# Mutating a minibinder against odorant binding protein 17

A lone arginine stands out among the largely hydrophobic and acidic residues of the binding site on odorant binding protein 17 from Tenebrionidae. The binder is a 74-residue design with three helices. All structures and effects on binding described here come from calculation rather than experiment.

Target sequence: MKSTWFFLLLACSLTCALDQEFVDEFLEKMQEFGAQCAEETDATSDDIAELIARKLPPSTHEGKCMIFCMQKKFNMMKENGGIDRAGAIAALKPLQKADPELHQKVLKIFVTCGMRVKPSPDPCDTATELALCGKKEAEAIGLEDALLT

Starting binder: SKADILATAKATLEALATPGGTDLSPAGQFKALKDTGKALNNAIFDPEPNDDPKVKAEQKALLKQTVTDLIIEF

Predicted starting complex, target first:
Amino acid sequence: MKSTWFFLLLACSLTCALDQEFVDEFLEKMQEFGAQCAEETDATSDDIAELIARKLPPSTHEGKCMIFCMQKKFNMMKENGGIDRAGAIAALKPLQKADPELHQKVLKIFVTCGMRVKPSPDPCDTATELALCGKKEAEAIGLEDALLT
Amino acid sequence: SKADILATAKATLEALATPGGTDLSPAGQFKALKDTGKALNNAIFDPEPNDDPKVKAEQKALLKQTVTDLIIEF
Repeated sequence: MKSTWFFLLLACSLTCALDQEFVDEFLEKMQEFGAQCAEETDATSDDIAELIARKLPPSTHEGKCMIFCMQKKFNMMKENGGIDRAGAIAALKPLQKADPELHQKVLKIFVTCGMRVKPSPDPCDTATELALCGKKEAEAIGLEDALLT
Repeated sequence: SKADILATAKATLEALATPGGTDLSPAGQFKALKDTGKALNNAIFDPEPNDDPKVKAEQKALLKQTVTDLIIEF
């Protein structure tokens, strides 16, 4: 019993590494989509820094539209500004293999926020509300940002 | 060294998160963010027998939190 409990404690550490291949693929997509979205939205370098800092809501409309564009590239938002709930669930499936515990937490955040946020006439505002909801829910369940506030 | 990689990654992420903290274009900022994450990822999975476990745990935590925060934001 104690040996099994000890293994469970080691396996459940929040400091367990994410799957290397998952991280590499995510980072490549993030760079590709980020560069494309920055060009499409005319976001400034200050807008990008603000997003990396997770200072929400963005101070500019271009910053808000960066969030919308990125969510579209990741198949979580429809072109018309509708929330793609099925797309978001599908996009998170690789995380299920990489870290099942993190996947459950992130999926709960996405489902909760998808149900709570009402689409706005401006899809950049809808995307911003989703990001704000996600940050708030992550904080509530202990997925805190220690370095990028 | 692995400790230097961690220190460099922290400094780069702080600069990227600061308005005017870099001279990079928006595309350059995303490239630097990706390169920083990959450097951490490679350091974590490089099987060095003399790796400091405390430094490696901190690298894992930083990368995991950064990736998780970006997934949730986007």

Each mutant is built from and compared with the current lead, initially the starting binder. All mutations are in the binder, and residues of the target are marked as such.

## 1. P19M, P26L, F45Q

The mutant P19M/P26L/F45Q underperforms in silico. At the start of helix 2, L26 reaches target A38 but gives up proline's contact with target I48, and nearby L24 loses its backbone hydrogen bond to target S45. M19 stays against target D46, and Q45 adds a hydrogen bond to target Q20. Disturbed packing around position 26 may outweigh that gain.

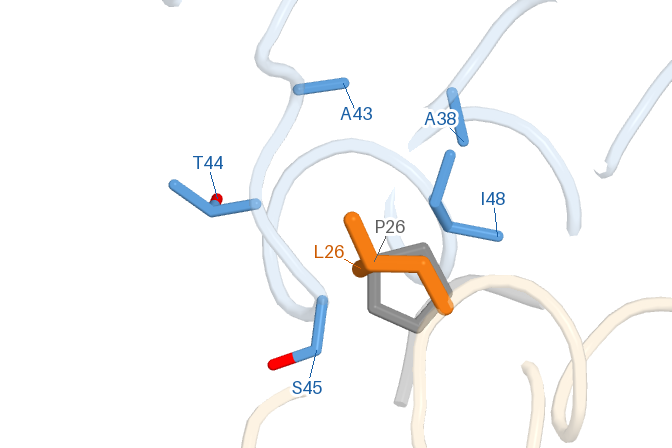
P26L beside target A38, T44, S45 and I48, with the old side chain gray, the new one orange and target residues blue. Here and below, any dashes link polar atoms that lie close in one sampled model; some don't hold up in repeat predictions, and the text doesn't count them.

## 2. Q29N, K64A, E73R, F74L

Together, Q29N, K64A, E73R and F74L leave predicted binding about the same. N29 retains a hydrogen bond to target S45 but no longer reaches target I48, and A64 forfeits the salt bridge to target D99. R73 bonds to the target L51 backbone, though its charge lies near target R54. L74 keeps phenylalanine's partners, target M70 and F74.

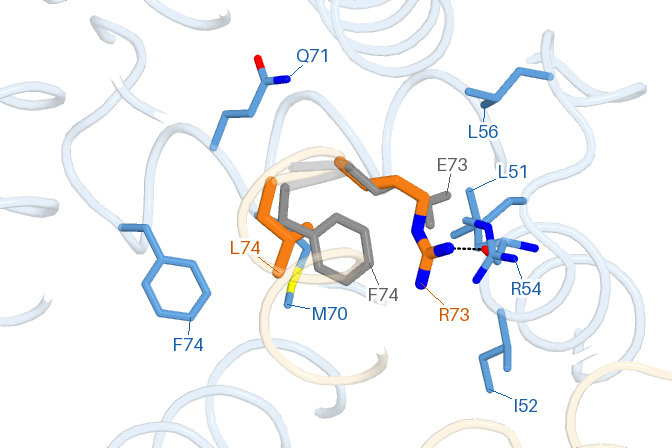
E73R and F74L near target L51, R54, M70 and F74.

## 3. P26Y, K34W, K60T

Predicted binding is weaker with P26Y, K34W and K60T. Y26 leaves target T44 and S45 for target A35, A38 and E39. W34 covers the same surface as lysine but drops the hydrogen bond to target Q31, while T60 still touches target A17. Binder L33 loses target I52, suggesting that the added bulk shifts helix 2.

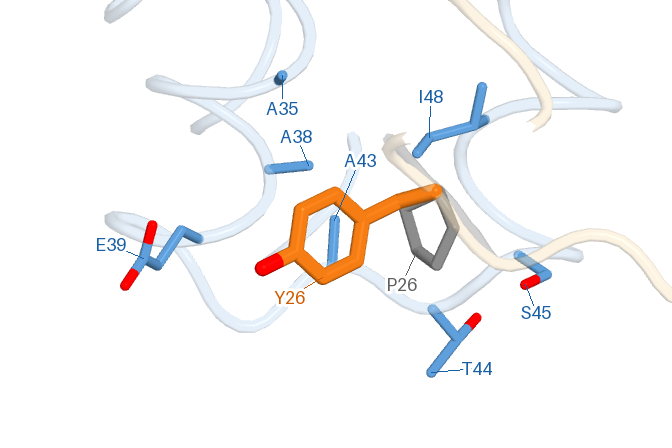
P26Y among target A35, A38, E39, T44, S45 and I48.

## 4. G37A, V67A, D69K

The combination G37A/V67A/D69K is predicted to be harmless. A37 gains packing against target L27, whereas A67 withdraws from target L18 and only grazes target F26. K69 removes the like-charge pairing with target D145 but creates another with target R54, so gains and losses plausibly cancel.

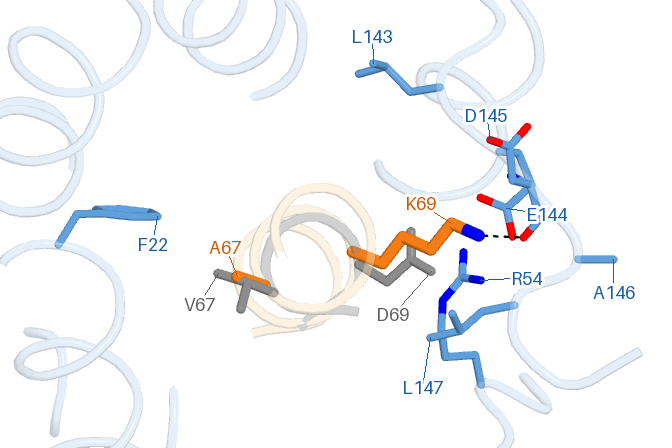
D69K and V67A, with target F22, R54, E144 and D145.

## 5. P26I, Q65Y, T66V

Introducing P26I, Q65Y and T66V has little effect in silico. I26 preserves proline's contacts with target T44, S45 and I48 and adds target A38, which may explain why it is tolerated. In helix 3, Y65 moves its hydrogen bond from the backbone of target E144 to that of target I52. V66 only brushes target F26 and L27.

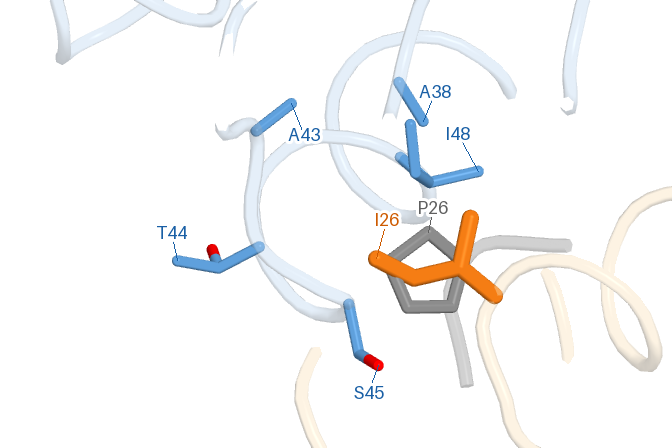
P26I beside target A38, T44, S45 and I48.

## 6. P26F, F30Y, V67A, D69F

The set P26F/F30Y/V67A/D69F is predicted to destabilize the complex. F26 loses target T44 and S45, as tyrosine did, and Y30 loses target M30. A67 again pulls back from target L18 and F26, while F69 lies against target R54, L143 and E144. Since V67A is tolerated in mutant 4, the new aromatic side chains are the likelier cause.

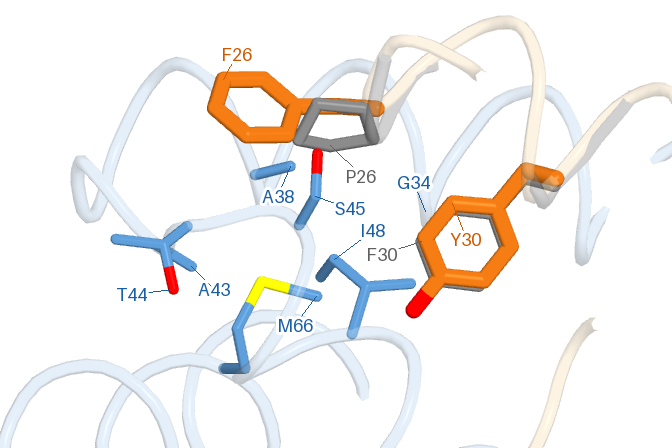
F30Y and P26F near target G34, A38, T44, S45, I48 and M66.

## 7. L16Y, Q29R, T66I

With L16Y, Q29R and T66I, expected affinity is essentially unchanged. In helix 1, Y16 makes only glancing contact with target I52, where leucine sat firmly. R29 preserves glutamine's hydrogen bonding to target S45 and extends to target A49. I66 meets target L147, a hydrophobic contact that threonine lacked.

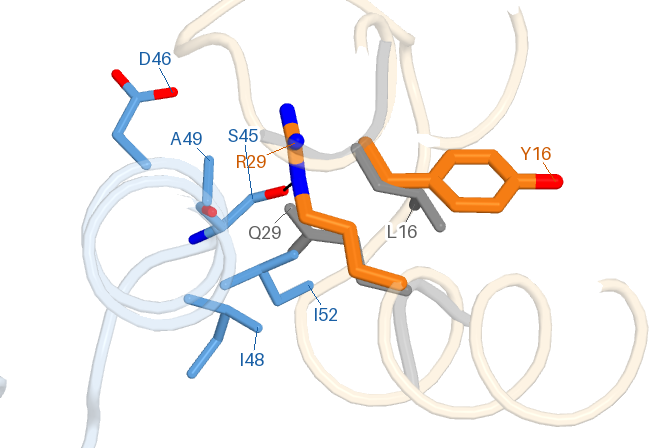
Q29R and L16Y facing target S45, I48, A49 and I52.

## 8. A17P, F30I, T66L

The mutant A17P/F30I/T66L performs on a par with the current lead in silico. P17 keeps alanine's contacts with target I52 and A53, and L66 finds no lasting partner. The smaller I30 loses target M66 but still meets target M30, Q31, G34 and I48, so this patch apparently does not require an aromatic ring.

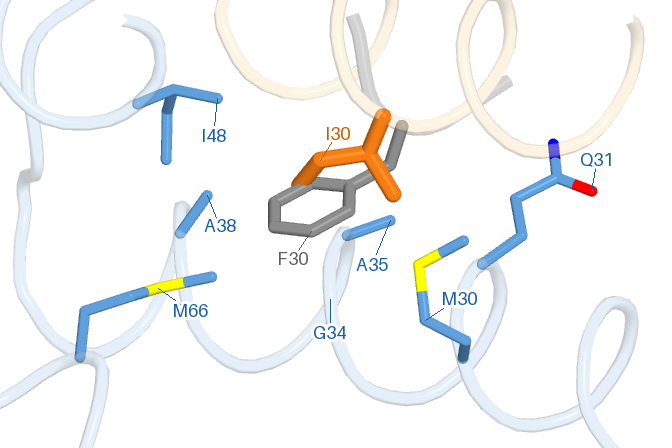
F30I among target M30, Q31, G34, I48 and M66.

## 9. L16F, A27Y, L33I, I72H

Combining L16F, A27Y, L33I and I72H is expected to reduce affinity. F16 loosens the contact with target I52, and I33 no longer reaches target M30. Y27 settles against target A35, while H72 moves from target G134 to target A138 and L143. Binder K64 also loses its salt bridge. Poorer hydrophobic packing may be responsible, but no single mutation can be blamed.

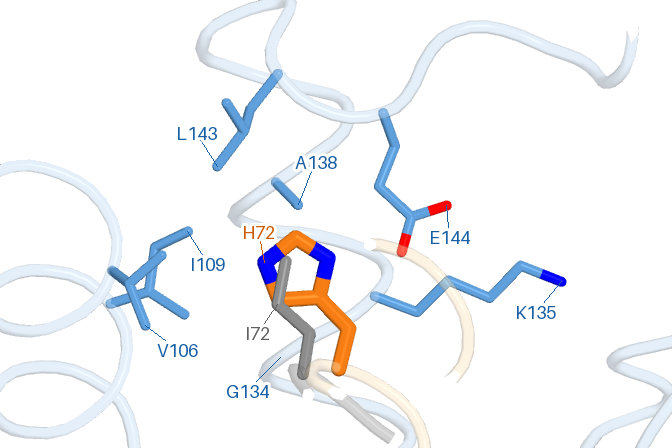
I72H near target G134, A138 and L143.

## 10. T18Q, F30E, N41H

Predicted binding is far weaker with T18Q, F30E and N41H, and no reliable bound arrangement emerges. The old contacts offer the only clues. F30E would put a charge against hydrophobic target M30, I48 and M66, where desolvating it is probably costly. N41H replaces a side chain that hydrogen bonds to target Q20 and D24, whereas T18 only skimmed target A49.

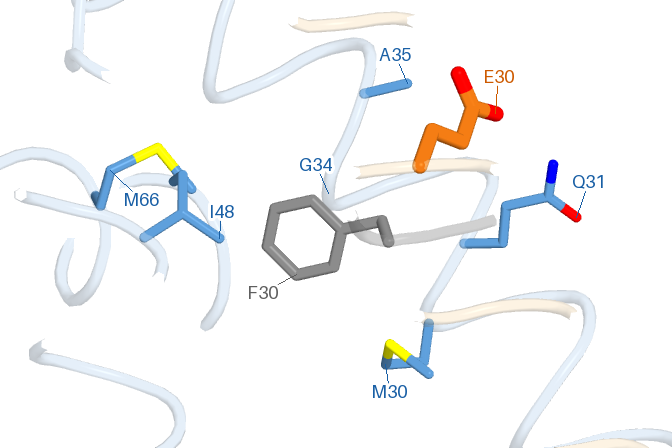
F30E overlaid on the current lead's pose, near target M30, I48 and M66.

## 11. L16Y, A27S, K34Q, I71A

The mutations L16Y, A27S, K34Q and I71A are jointly predicted to be harmful. Q34 loses contact with target E28 and the hydrogen bond to target Q31, and binder K38 loses its salt bridge to target E28. A71 keeps target F26 but not target F22. Y16 is again loosely placed, and S27 remains marginal. Losing both charge pairing and hydrophobic packing could account for the decline.

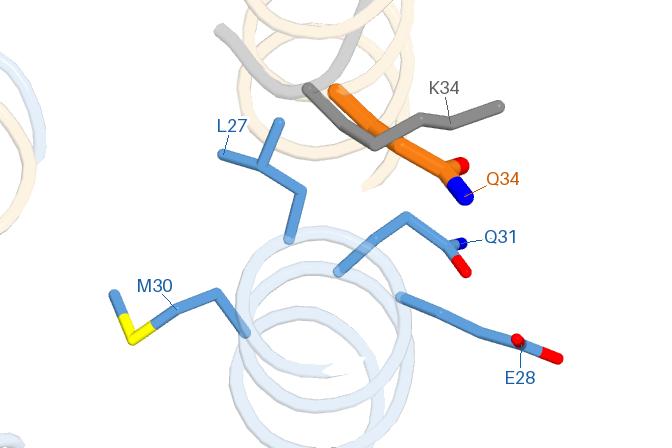
K34Q beside target L27, E28 and Q31.

## 12. F30M, L33V, K34P, K64R

In silico, F30M/L33V/K34P/K64R underperforms the current lead. Binder M30 and V33 both lose contact with target M30. P34 touches that methionine but gives up target E28 and the hydrogen bond to target Q31, and a proline within helix 2 probably strains it. R64 preserves the salt bridge to target D99 but leaves target L18.

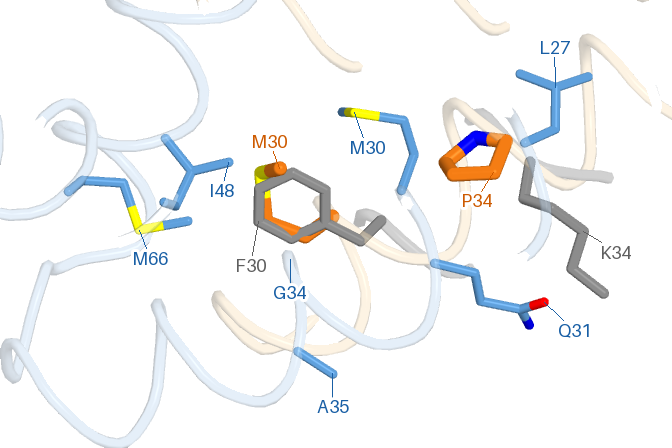
F30M and K34P near target L27, M30, Q31, I48 and M66.

## 13. K34R, K38R, V67G

Substituting K34R, K38R and V67G is predicted to be harmless. R34 forms a salt bridge with target E28, and R38 pairs with both target D24 and E28, so arginine suits this acidic stretch. G67 gives up most of valine's packing on target L18 and F26, which may offset any benefit.

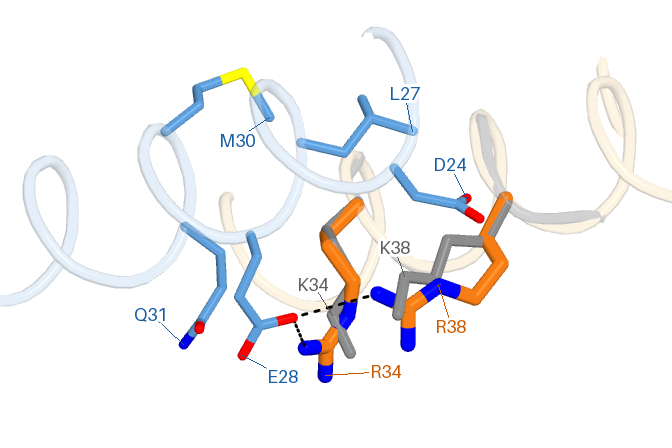
K34R and K38R facing target D24, L27, E28 and Q31.

## 14. A27K, Q29M, F45N, V67I

No clear change in predicted binding follows from A27K, Q29M, F45N and V67I. K27 gains a salt bridge to target E39, and I67 extends valine's packing to target L27. However, M29 sacrifices the hydrogen bonding to target S45, and N45 offers a smaller side chain to target Q20. These losses may mask the gains.

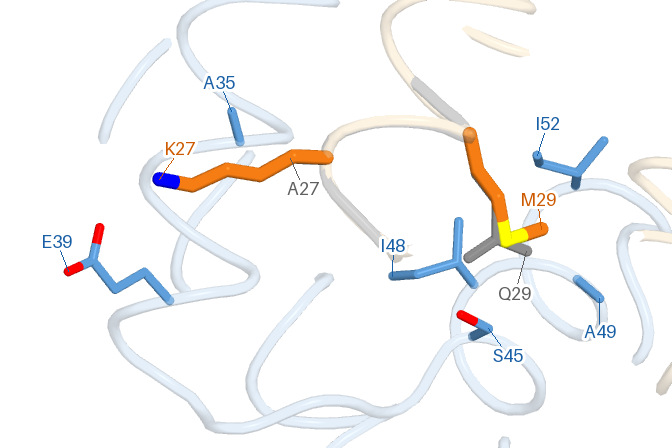
Q29M and A27K near target A35, E39, S45, I48 and A49.

## 15. Q29M, K34Y, N42D, D69Q

The mutant Q29M/K34Y/N42D/D69Q matches the current lead in silico. Q69 replaces the like-charge pairing at target D145 with hydrogen bonds to target R54 and the target L143 backbone. Against this, M29 and Y34 keep their packing but lose hydrogen bonds to target S45 and Q31, respectively, and D42 brings negative charge near target D24.

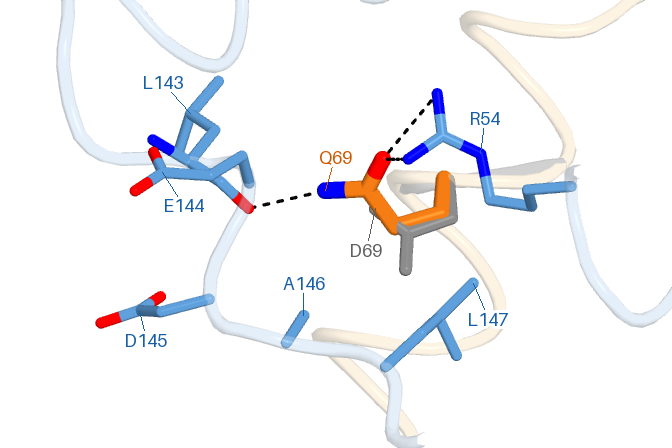
D69Q among target R54, L143, D145, A146 and L147.

## 16. K64Q, D69L, E73L

The helix 3 mutations K64Q, D69L and E73L are together expected to enhance affinity. L69 keeps contact with target R54 and D145 without aspartate's likely repulsion from the latter, and L73 turns from target R54 to hydrophobic target L56. Q64 touches target A17 and gives up the salt bridge to target D99. Removing charge at position 69 did not suffice in mutants 6 and 15, so the paired leucines may be what helps. All three mutations carry forward into the current lead.

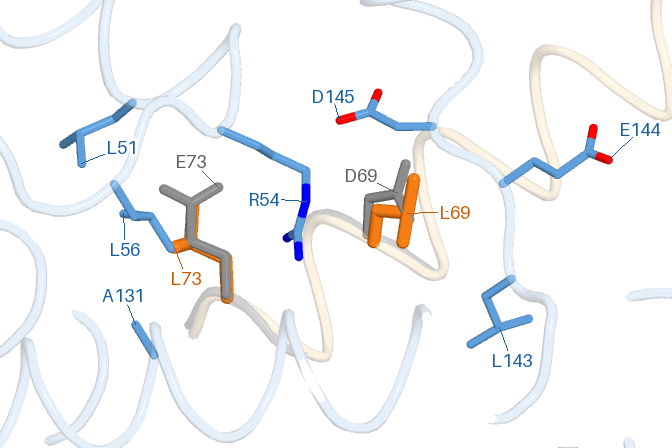
D69L and E73L near target R54, L56 and D145.

## 17. N42D, F45Y, P47D

Adding N42D, F45Y and P47D leaves predicted binding roughly level. Y45 stays against target Q20 and gains a hydrogen bond to the target L18 backbone, which phenylalanine cannot make. D42 again approaches the like-charged target D24, possibly cancelling that gain. Loop position 47 has no persistent target contact before or after.

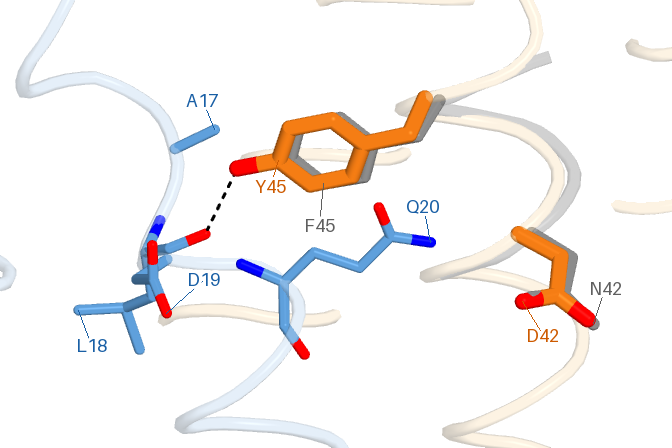
F45Y and N42D, with target L18, D19 and Q20.

## 18. A27K, F45Y, T66I, V67I

The set A27K/F45Y/T66I/V67I is predicted to stabilize the complex. K27 restores the salt bridge to target E39 seen in mutant 14, and Y45 bonds to the target L18 backbone. I67 lies against target V23, F26 and L27, while I66 only grazes target L147. Each mutation appeared earlier in a neutral mutant, so small gains may add up here, free of offsetting changes. All four join the current lead.

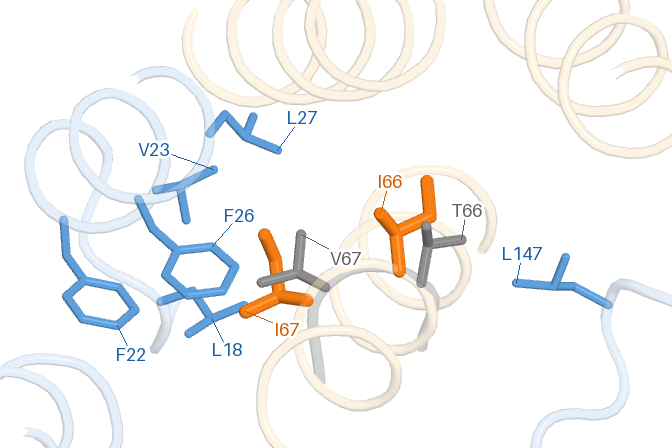
V67I and T66I near target V23, F26, L27 and L147.

## 19. N41Y, Y45R, L62I, F74Y

With N41Y, Y45R, L62I and F74Y, predicted binding is weaker. Terminal Y74 leaves target I67, M70 and F74 and only skims target L130 and A131, perhaps because its hydroxyl fits that hydrophobic pocket poorly. Y41 gains a hydrogen bond to the target L18 backbone but loses the one to target D24. R45 trades tyrosine's contacts for a hydrogen bond to target Q20, and I62 slackens its contact with target L147.

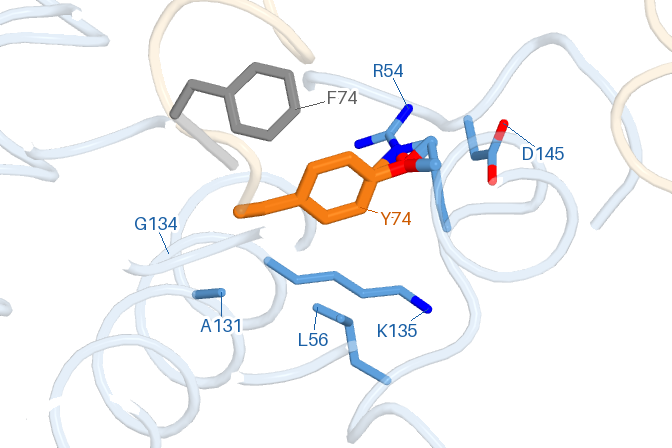
F74Y with the old binder overlaid on the new pose, near target L56, A131, G134 and K135.

## What the predictions favor

Mutant 18 is the best design overall. It carries A27K, F45Y, K64Q, T66I, V67I, D69L and E73L, has a confidently modelled interface, and far outperforms the starting binder in silico.

Final binder: SKADILATAKATLEALATPGGTDLSPKGQFKALKDTGKALNNAIYDPEPNDDPKVKAEQKALLQQIITLLIILF

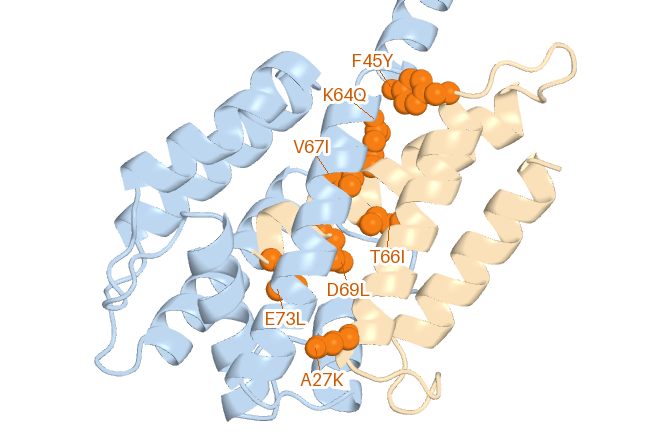
The final complex, with the target pale blue, the binder pale orange and side chains that differ from the start as orange spheres.

Because the mutations were tested in groups, preferences at single positions are inferences. On helix 2, the predictions favor a hydrophobic center with F30 and L33 against target M30, I48, I52 and M66, and proline or isoleucine at position 26. Around it, they favor K27 facing target E39, lysine or arginine at 34 and 38 near target E28, and hydrogen bonding from N41 and Y45.

On helix 3, they favor hydrophobic side chains: I67, L70 and I71 around target F26, leucines at 69 and 73 near target R54 and L56, and phenylalanine or leucine at 74. The salt bridge from position 64 appears dispensable.

The changes to avoid are those found only in mutants with weaker predicted binding, notably aromatics at 26, charge at 30, β-branched residues at 33, proline at 34, bulky replacements for N41 and tyrosine at 74.